Target, the sigma subunit of an AP complex: MMRFMLLFSRQGKVRLQKWFNAIGDKERKKITRELVSLVLSRRPKMCNFLDWKDYKVVYKRYASLFFCCAIEESDNELLALEVIHRFVEILDKYFGSVCELDIIFNFEKAYFILDEFLLAGEIQESSKNKVLRAVENSDALQEENQEAEATRSILEEFGLS

Starting design, a 63-residue minibinder: MKGYTAEQILAMVRAKIAETLDVMWMIENGAETGLTREELIELAIRLAKEYVYLKREYRKAAQ

Folding the sequences together gives this model.
């Protein structure tokens, strides 16, 4: 069973996170800081699997982003790697050549895609098209000004209140 | 973006990604650039808007 998933940049900035275990915010921040530091310290040729505390950790770099998944020791790490690969494929198809900026400027949509993906795909061989159709149907019901969202994202990250 | 292929627009998108991320890095790390923090933020916003435009044009051309 997946314990959590993190998406972070090469600089260690967490862009998405999803937690499935009942732990407090302080412990989540501690785990995040330690795990991000550990993963970023690994050389590119090192194995995508590592044992860390009570978890198996599976990670994969895609462009400037690291996808990191923590699973139980009894779980299949190769299946977890496939979950990461499928999620990357969905993001890439939705955003068109996905990059870190797409996640930053569309963080609510990125979380929606993650949630739909995890609901549909972790247990089943459901197609990527099913997730994409759910997301696209949501888009048809919610119009957004993409320039305004990008502006808001920059201001939220760097601007003053 | 009349007259540009999807591949040409994608190259423009990738260049804009690099520009935008570079400016965001400068803001975060306090790089000496000759611009104030406020000016760098305004530049990042302009680049982000240009990125959004180019990405939209890429998606249209790639259909």
């Amino acid at each position: 069973m997946m314990r959590f998933m993190l998406l972070f940049s090469r600089q260690g900035k967490v862009r998405l996170q999803k937690w499935f275990n009942a732990i407090g915010d302080k412990e989540r921040k501690k785990i995040t800081r330690e795990l991000v530091s550990l993963v970023l310290s690994r050389r590119p040729k090192m194995c995508n699997f590592l044992d860390w505390k009570d978890y198996k950790v599976v990670y994969k770099r895609y462009a400037s982003l690291f996808f990191c998944c923590a699973i139980e020791e009894s779980d299949n790490e190769l299946l977890a790697l496939e979950v990461i690969h499928r999620f990357v494929e969905i993001l890439d198809k939705y955003f068109g050549s996905v990059c870190e900026l797409d996640i930053i400027f569309n963080f609510e949509k990125a979380y929606f895609i993650l949630d739909e993906f995890l609901l549909a795909g972790e247990i089943q061989e459901s197609s990527k098209n099913k997730v994409l159709r759910a997301v696209e149907n949501s888009d048809a019901l919610q119009e957004e000004n993409q320039e305004a969202e990008a502006t808001r994202s920059i201001l939220e990250e760097f601007g003053l209140s | 973006m009349k007259g540009y292929t999807a591949e040409q627009i994608l190259a423009m998108v990738r260049a804009k990604i690099a520009e935008t991320l570079d400016v965001m890095w400068m803001i975060e790390n306090g790089a000496e650039t000759g611009l104030t923090r406020e000016e760098l933020i305004e530049l990042a916003i302009r680049l982000a808007k240009e990125y959004v435009y180019l990405k939209r044009e890429y998606r249209k051309a790639a259909q």

The binder lays two helices across a largely hydrophobic site formed by target C99, L101, I104, F105, I154, L155 and F158. Around it, the target offers the charges of K13, D102 and E147 and the backbone of Y94 to G96. All structures here are computed rather than measured, as is every verdict on binding.

## Round 1

Should M24V and Y51F be adopted, the target is predicted to be held more weakly. The shorter V24 keeps target F158 but no longer reaches I104 or I154. F51, lacking a hydroxyl, gives up the hydrogen bond to target D102 and also leaves F105. Either loss could account for the drop.

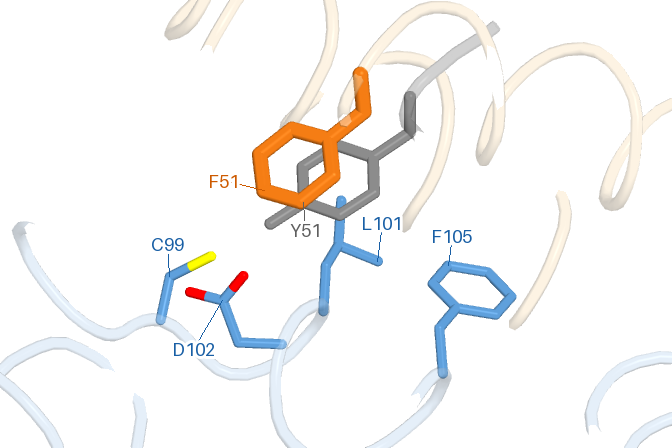
Y51F beside target C99, L101, D102 and F105, with the old side chain gray, the new one orange and target residues blue. Dashes in these pictures mark polar contacts in a single prediction; only those that persist from model to model count as bonds in the text.

## Round 2

Computationally, the binder carrying E28Q and A48I compares very unfavorably with the running best, still the starting design. E28 pairs with target K13, and A48 sits against target F105. The variant cannot be placed reliably, so a lost charge pair and crowding by branched isoleucine are only inferences.

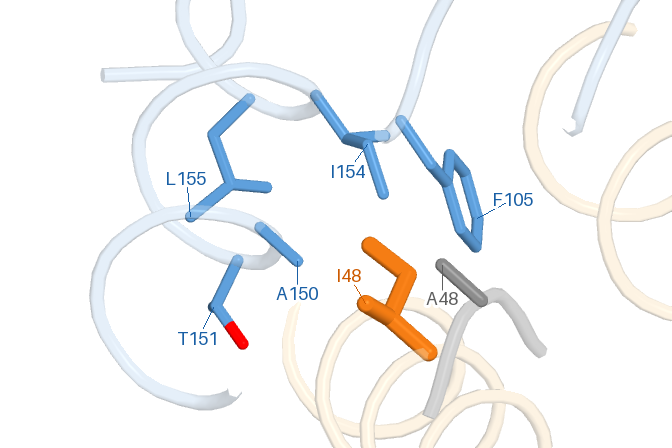
A48I among target F105, A150, T151, I154 and L155.

## Round 3

In the R37P and K55L variant, predicted recognition of the target is far poorer. R37 hydrogen-bonds to the backbone of target F158, while K55 engages the backbone of target F95 and G96 and the charge of D102. No dependable complex emerges, but neither new side chain could supply those bonds, and proline may distort helix 2.

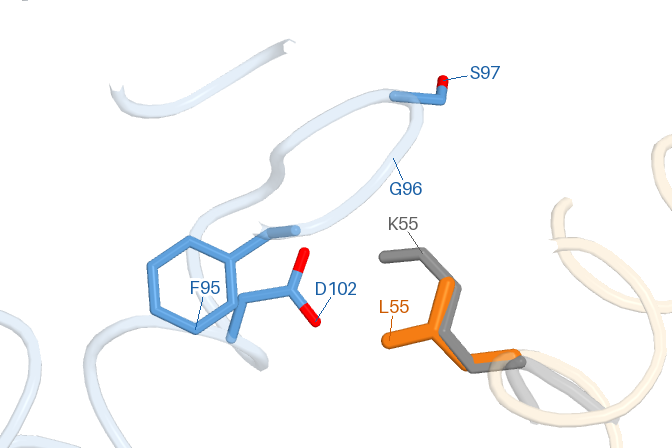
K55L laid onto the earlier design's pose, near target F95, G96, S97 and D102.

## Round 4

Assessed for binding, the I45M and V52A variant is expected to bind much less strongly than the running best. I45 rests on target T151, I154 and L155, and V52 on target Q146 and E147. Flexible methionine and small alanine may fit this helix less snugly, though their placement is uncertain.

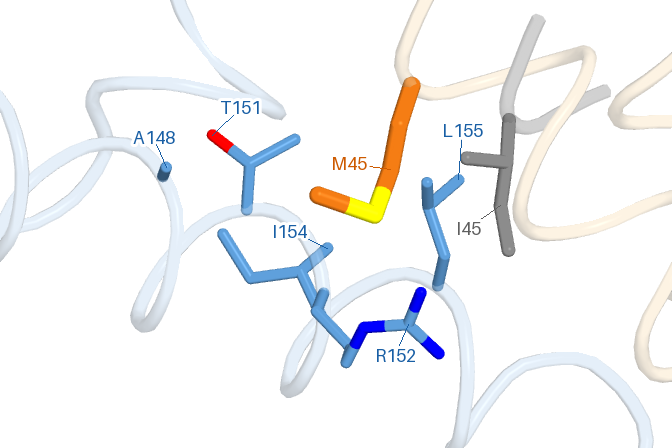
I45M beside target T151, R152, I154 and L155.

## Round 5

The L10V and A48P mutant is classed as sharply reducing predicted affinity. L10 only grazes target S97, whereas A48 meets target F105 from within helix 2. A proline kink there is the natural suspect, but there is no trustworthy structure to confirm it.

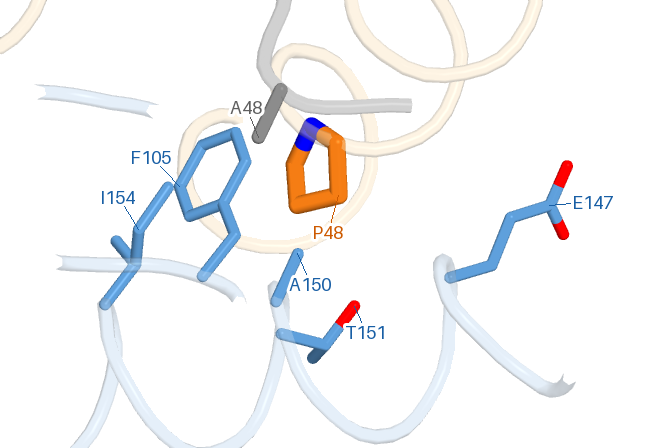
A48P near target F105, E147, T151 and I154.

## Round 6

Should I27V, E28Q and Y51A be adopted, the modelled hold on the target becomes far weaker. The edits shorten a partner of target F158, neutralize the partner of target K13, and remove the ring that covers target C99, L101 and F105. Losing the ring seems the most drastic, although the variant finds no convincing orientation and the effects cannot be separated.

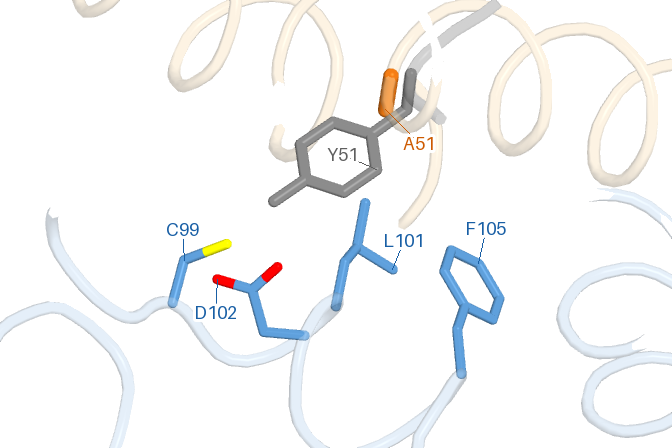
Y51A with target C99, L101, D102 and F105.

## Round 7

Computationally, the binder carrying A15E, A31P and I41L binds comparably to the running best. Binder positions 15 and 31 make no lasting contact with the target before or after, and L41 leans on target F158 as I41 does. Another aliphatic side chain apparently serves here, but the edits are not kept.

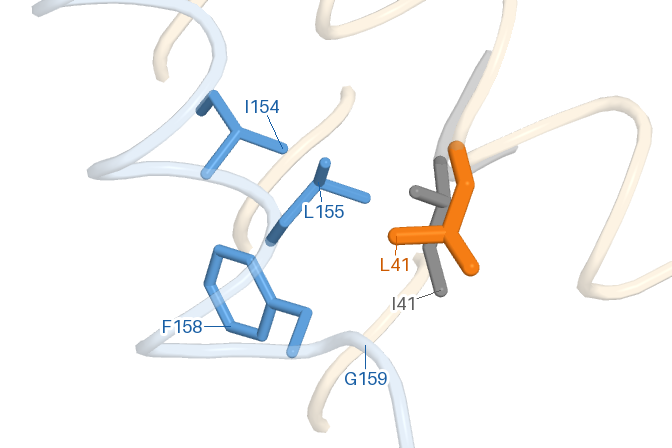
I41L beside target I154, L155, F158 and G159.

## Round 8

In the L10V and I41E variant, computed recognition is much poorer. With no reliable placement to inspect, the likelier cause is a carboxylate facing target F158, where isoleucine and leucine both fit. L10V, at the fringe near target S97, may contribute too.

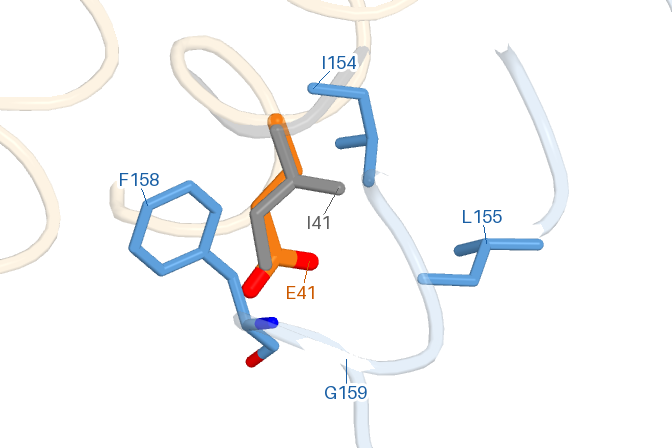
I41E laid onto the earlier design's pose, near target I154, L155 and F158.

## Round 9

When I17W and Y58Q are assessed, predicted binding falls far below the running best. I17 nestles against target C99 and L101, and Y58 lies on target G96. The new geometry is unresolved, but tryptophan may be too bulky, and glutamine lacks a ring to lay on the glycine.

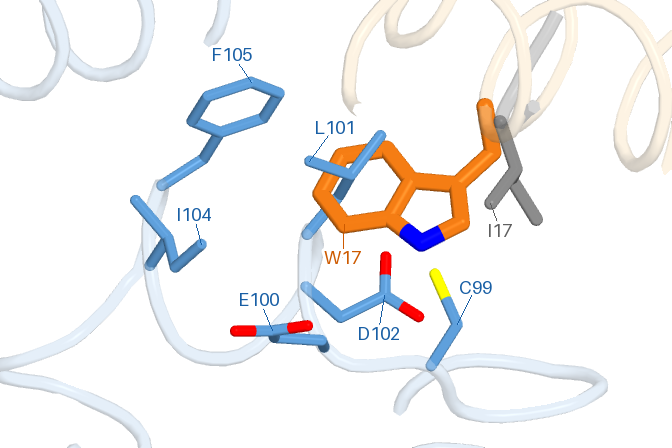
I17W laid onto the earlier design's pose, near target C99, E100, L101 and F105.

## Round 10

The I27M and A48K mutant is classed as enhancing predicted affinity, and becomes the running best. K48 keeps the contact with target F105 while adding a salt bridge to E147 and a hydrogen bond to T151. Its greasy stem and charged tip seem suited to this edge of the patch. However, the binder also shifts, and M27 trades target F158 for L155, so lysine cannot take sole credit.

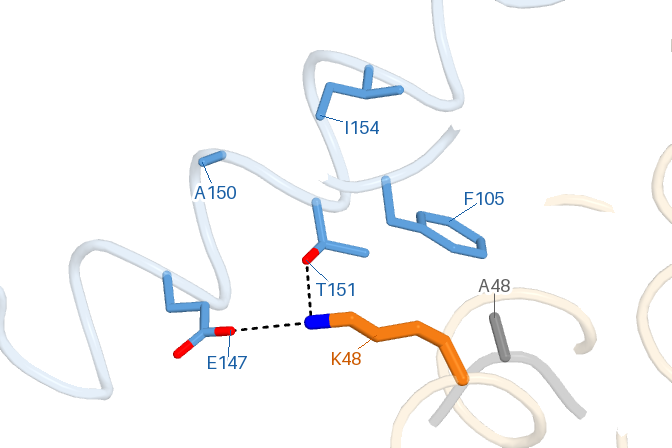
A48K among target F105, E147 and T151.

## Round 11

Should E42D and K48V be added, the target is expected to be held far more weakly. In the running best, E42 pairs with target R152, which the shorter aspartate may not reach. Valine cannot replace K48's bonds to target E147 and T151. Both readings lack a credible modelled complex.

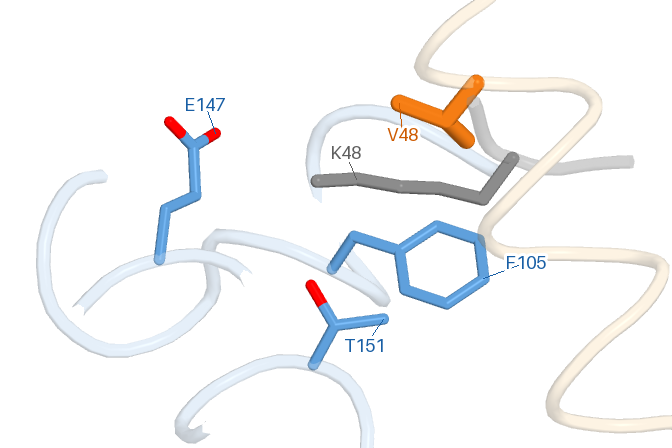
K48V laid onto the earlier design's pose, near target F105, E147 and T151.

## Round 12

Computationally, the binder carrying E42L and K48F compares favorably with the running best, and both edits are carried forward alongside M27. The salt bridges to target R152 and E147 disappear, and L42 has no persistent partner. Instead, F48 settles against target L101, F105 and A150, and the binder shifts, returning I41 to target F158. Hydrophobic burial plausibly outweighs the lost charge pairs.

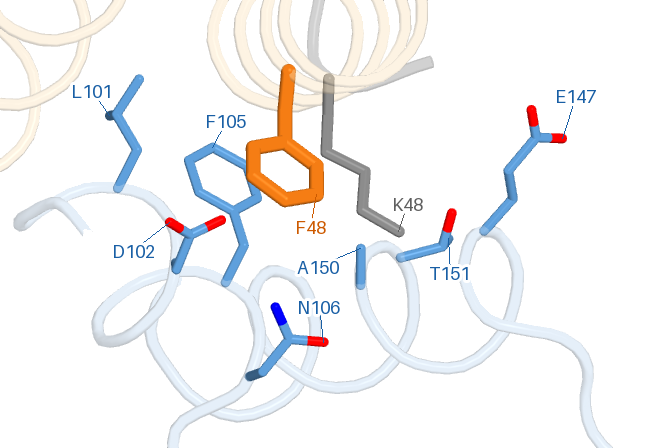
K48F among target L101, F105, E147 and A150.

## Round 13

In the M27I and F48A variant, predicted recognition is far poorer. Binder position 27 touches target F158 either way, but A48 keeps only target F105, losing L101 and A150. Binder T20 and M24 also come away from F105. Thinner packing around that ring is the probable cost.

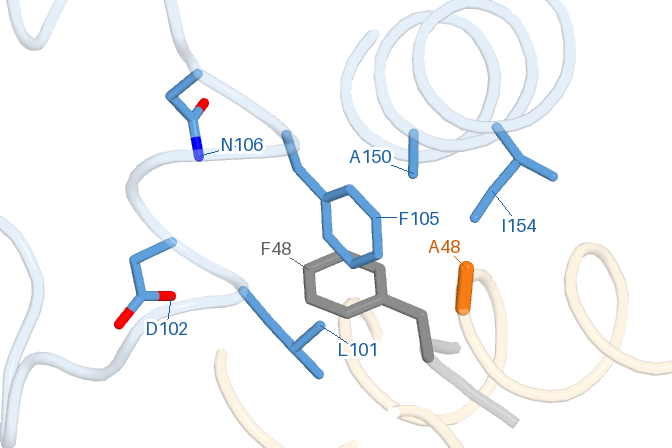
F48A with target L101, F105, A150 and I154.

## Round 14

Assessed together, M27W, E28Y and F48Y give much weaker computed binding than the running best. Y48 gains hydrogen bonds to target D102 and N106, but the binder moves. W27 leaves target F158 for L155 and E156, and Y28 meets target G159, forfeiting E28's salt bridge to target R15. The new bonds apparently do not repay this rearrangement.

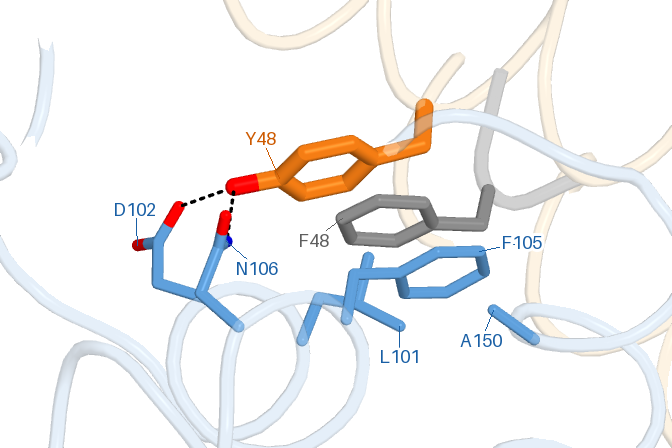
F48Y beside target L101, D102, F105 and N106.

## Round 15

The E28D and Y51F mutant is classed as reducing predicted affinity. D28 still finds a salt bridge, with target K13 instead of R15, while F51 keeps its packing but loses the hydrogen bond to target D102. As in round 1, suspicion falls on the missing hydroxyl, though Y51F is never tested alone.

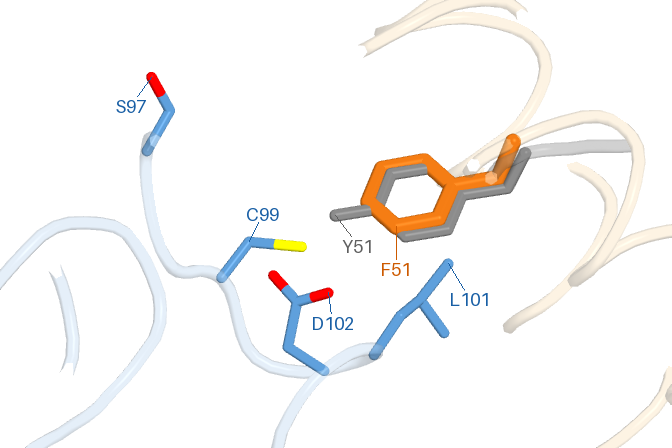
Y51F with target S97, C99, L101 and D102.

## Round 16

Should I17N, M27I and F48A be adopted, the target is predicted to be held more tightly, so this becomes the running best. The variant differs from that of round 13 only by I17N, which therefore turns a large loss into a gain. N17 stays against target C99 and L101 and adds a hydrogen bond to the L101 backbone, probably satisfying a polar group that isoleucine cannot. Binder E28 also regains its salt bridge with target K13.

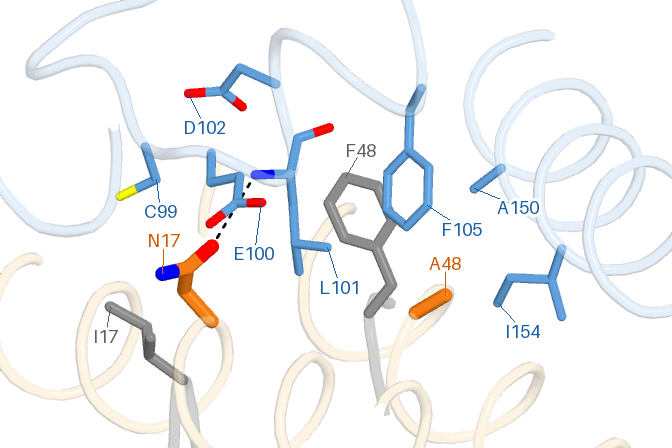
F48A and I17N with target C99, L101, F105 and A150.

## What the target wants

The best design overall comes from round 16: MKGYTAEQILAMVRAKNAETLDVMWMIENGAETGLTREELILLAIRLAKEYVYLKREYRKAAQ

It differs from the start only by I17N and E42L, yet is predicted to bind far better, with a confidently modelled interface. E42L has no evident interface role and is never isolated.

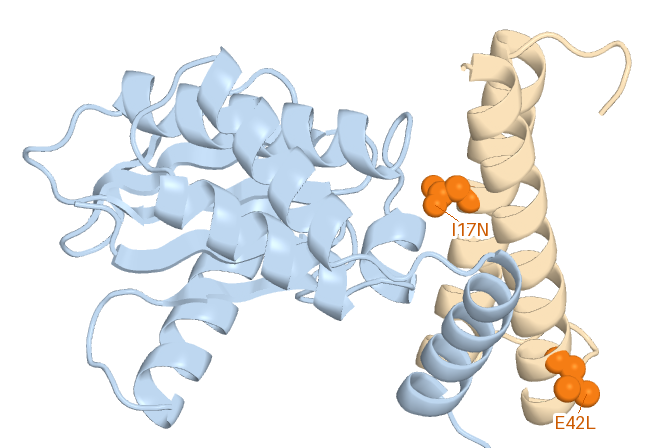
The final complex, with the target pale blue, the binder pale orange and side chains that differ from the start as orange spheres.

The predictions favor a hydrophobic core, with binder L21 on target L101, binder M24, I27 and I41 around target F158, and binder I45 on target I154 and L155. They also favor well-placed polar groups: asparagine at 17 for the target's L101 backbone, tyrosine at 51 and lysine at 55 for target D102, arginine at 37 for the target's F158 backbone, and glutamate at 28 near target K13. Only the asparagine's contribution is isolated. Binder position 48, facing target F105, accepts alanine, lysine or phenylalanine, depending on the rest of the sequence.

Judging from combined edits, the predictions disfavor proline within helix 2, β-branched residues at 48, a negative charge at 41, tryptophan at 17 or 27, and trimming the side chains that cover the hydrophobic patch.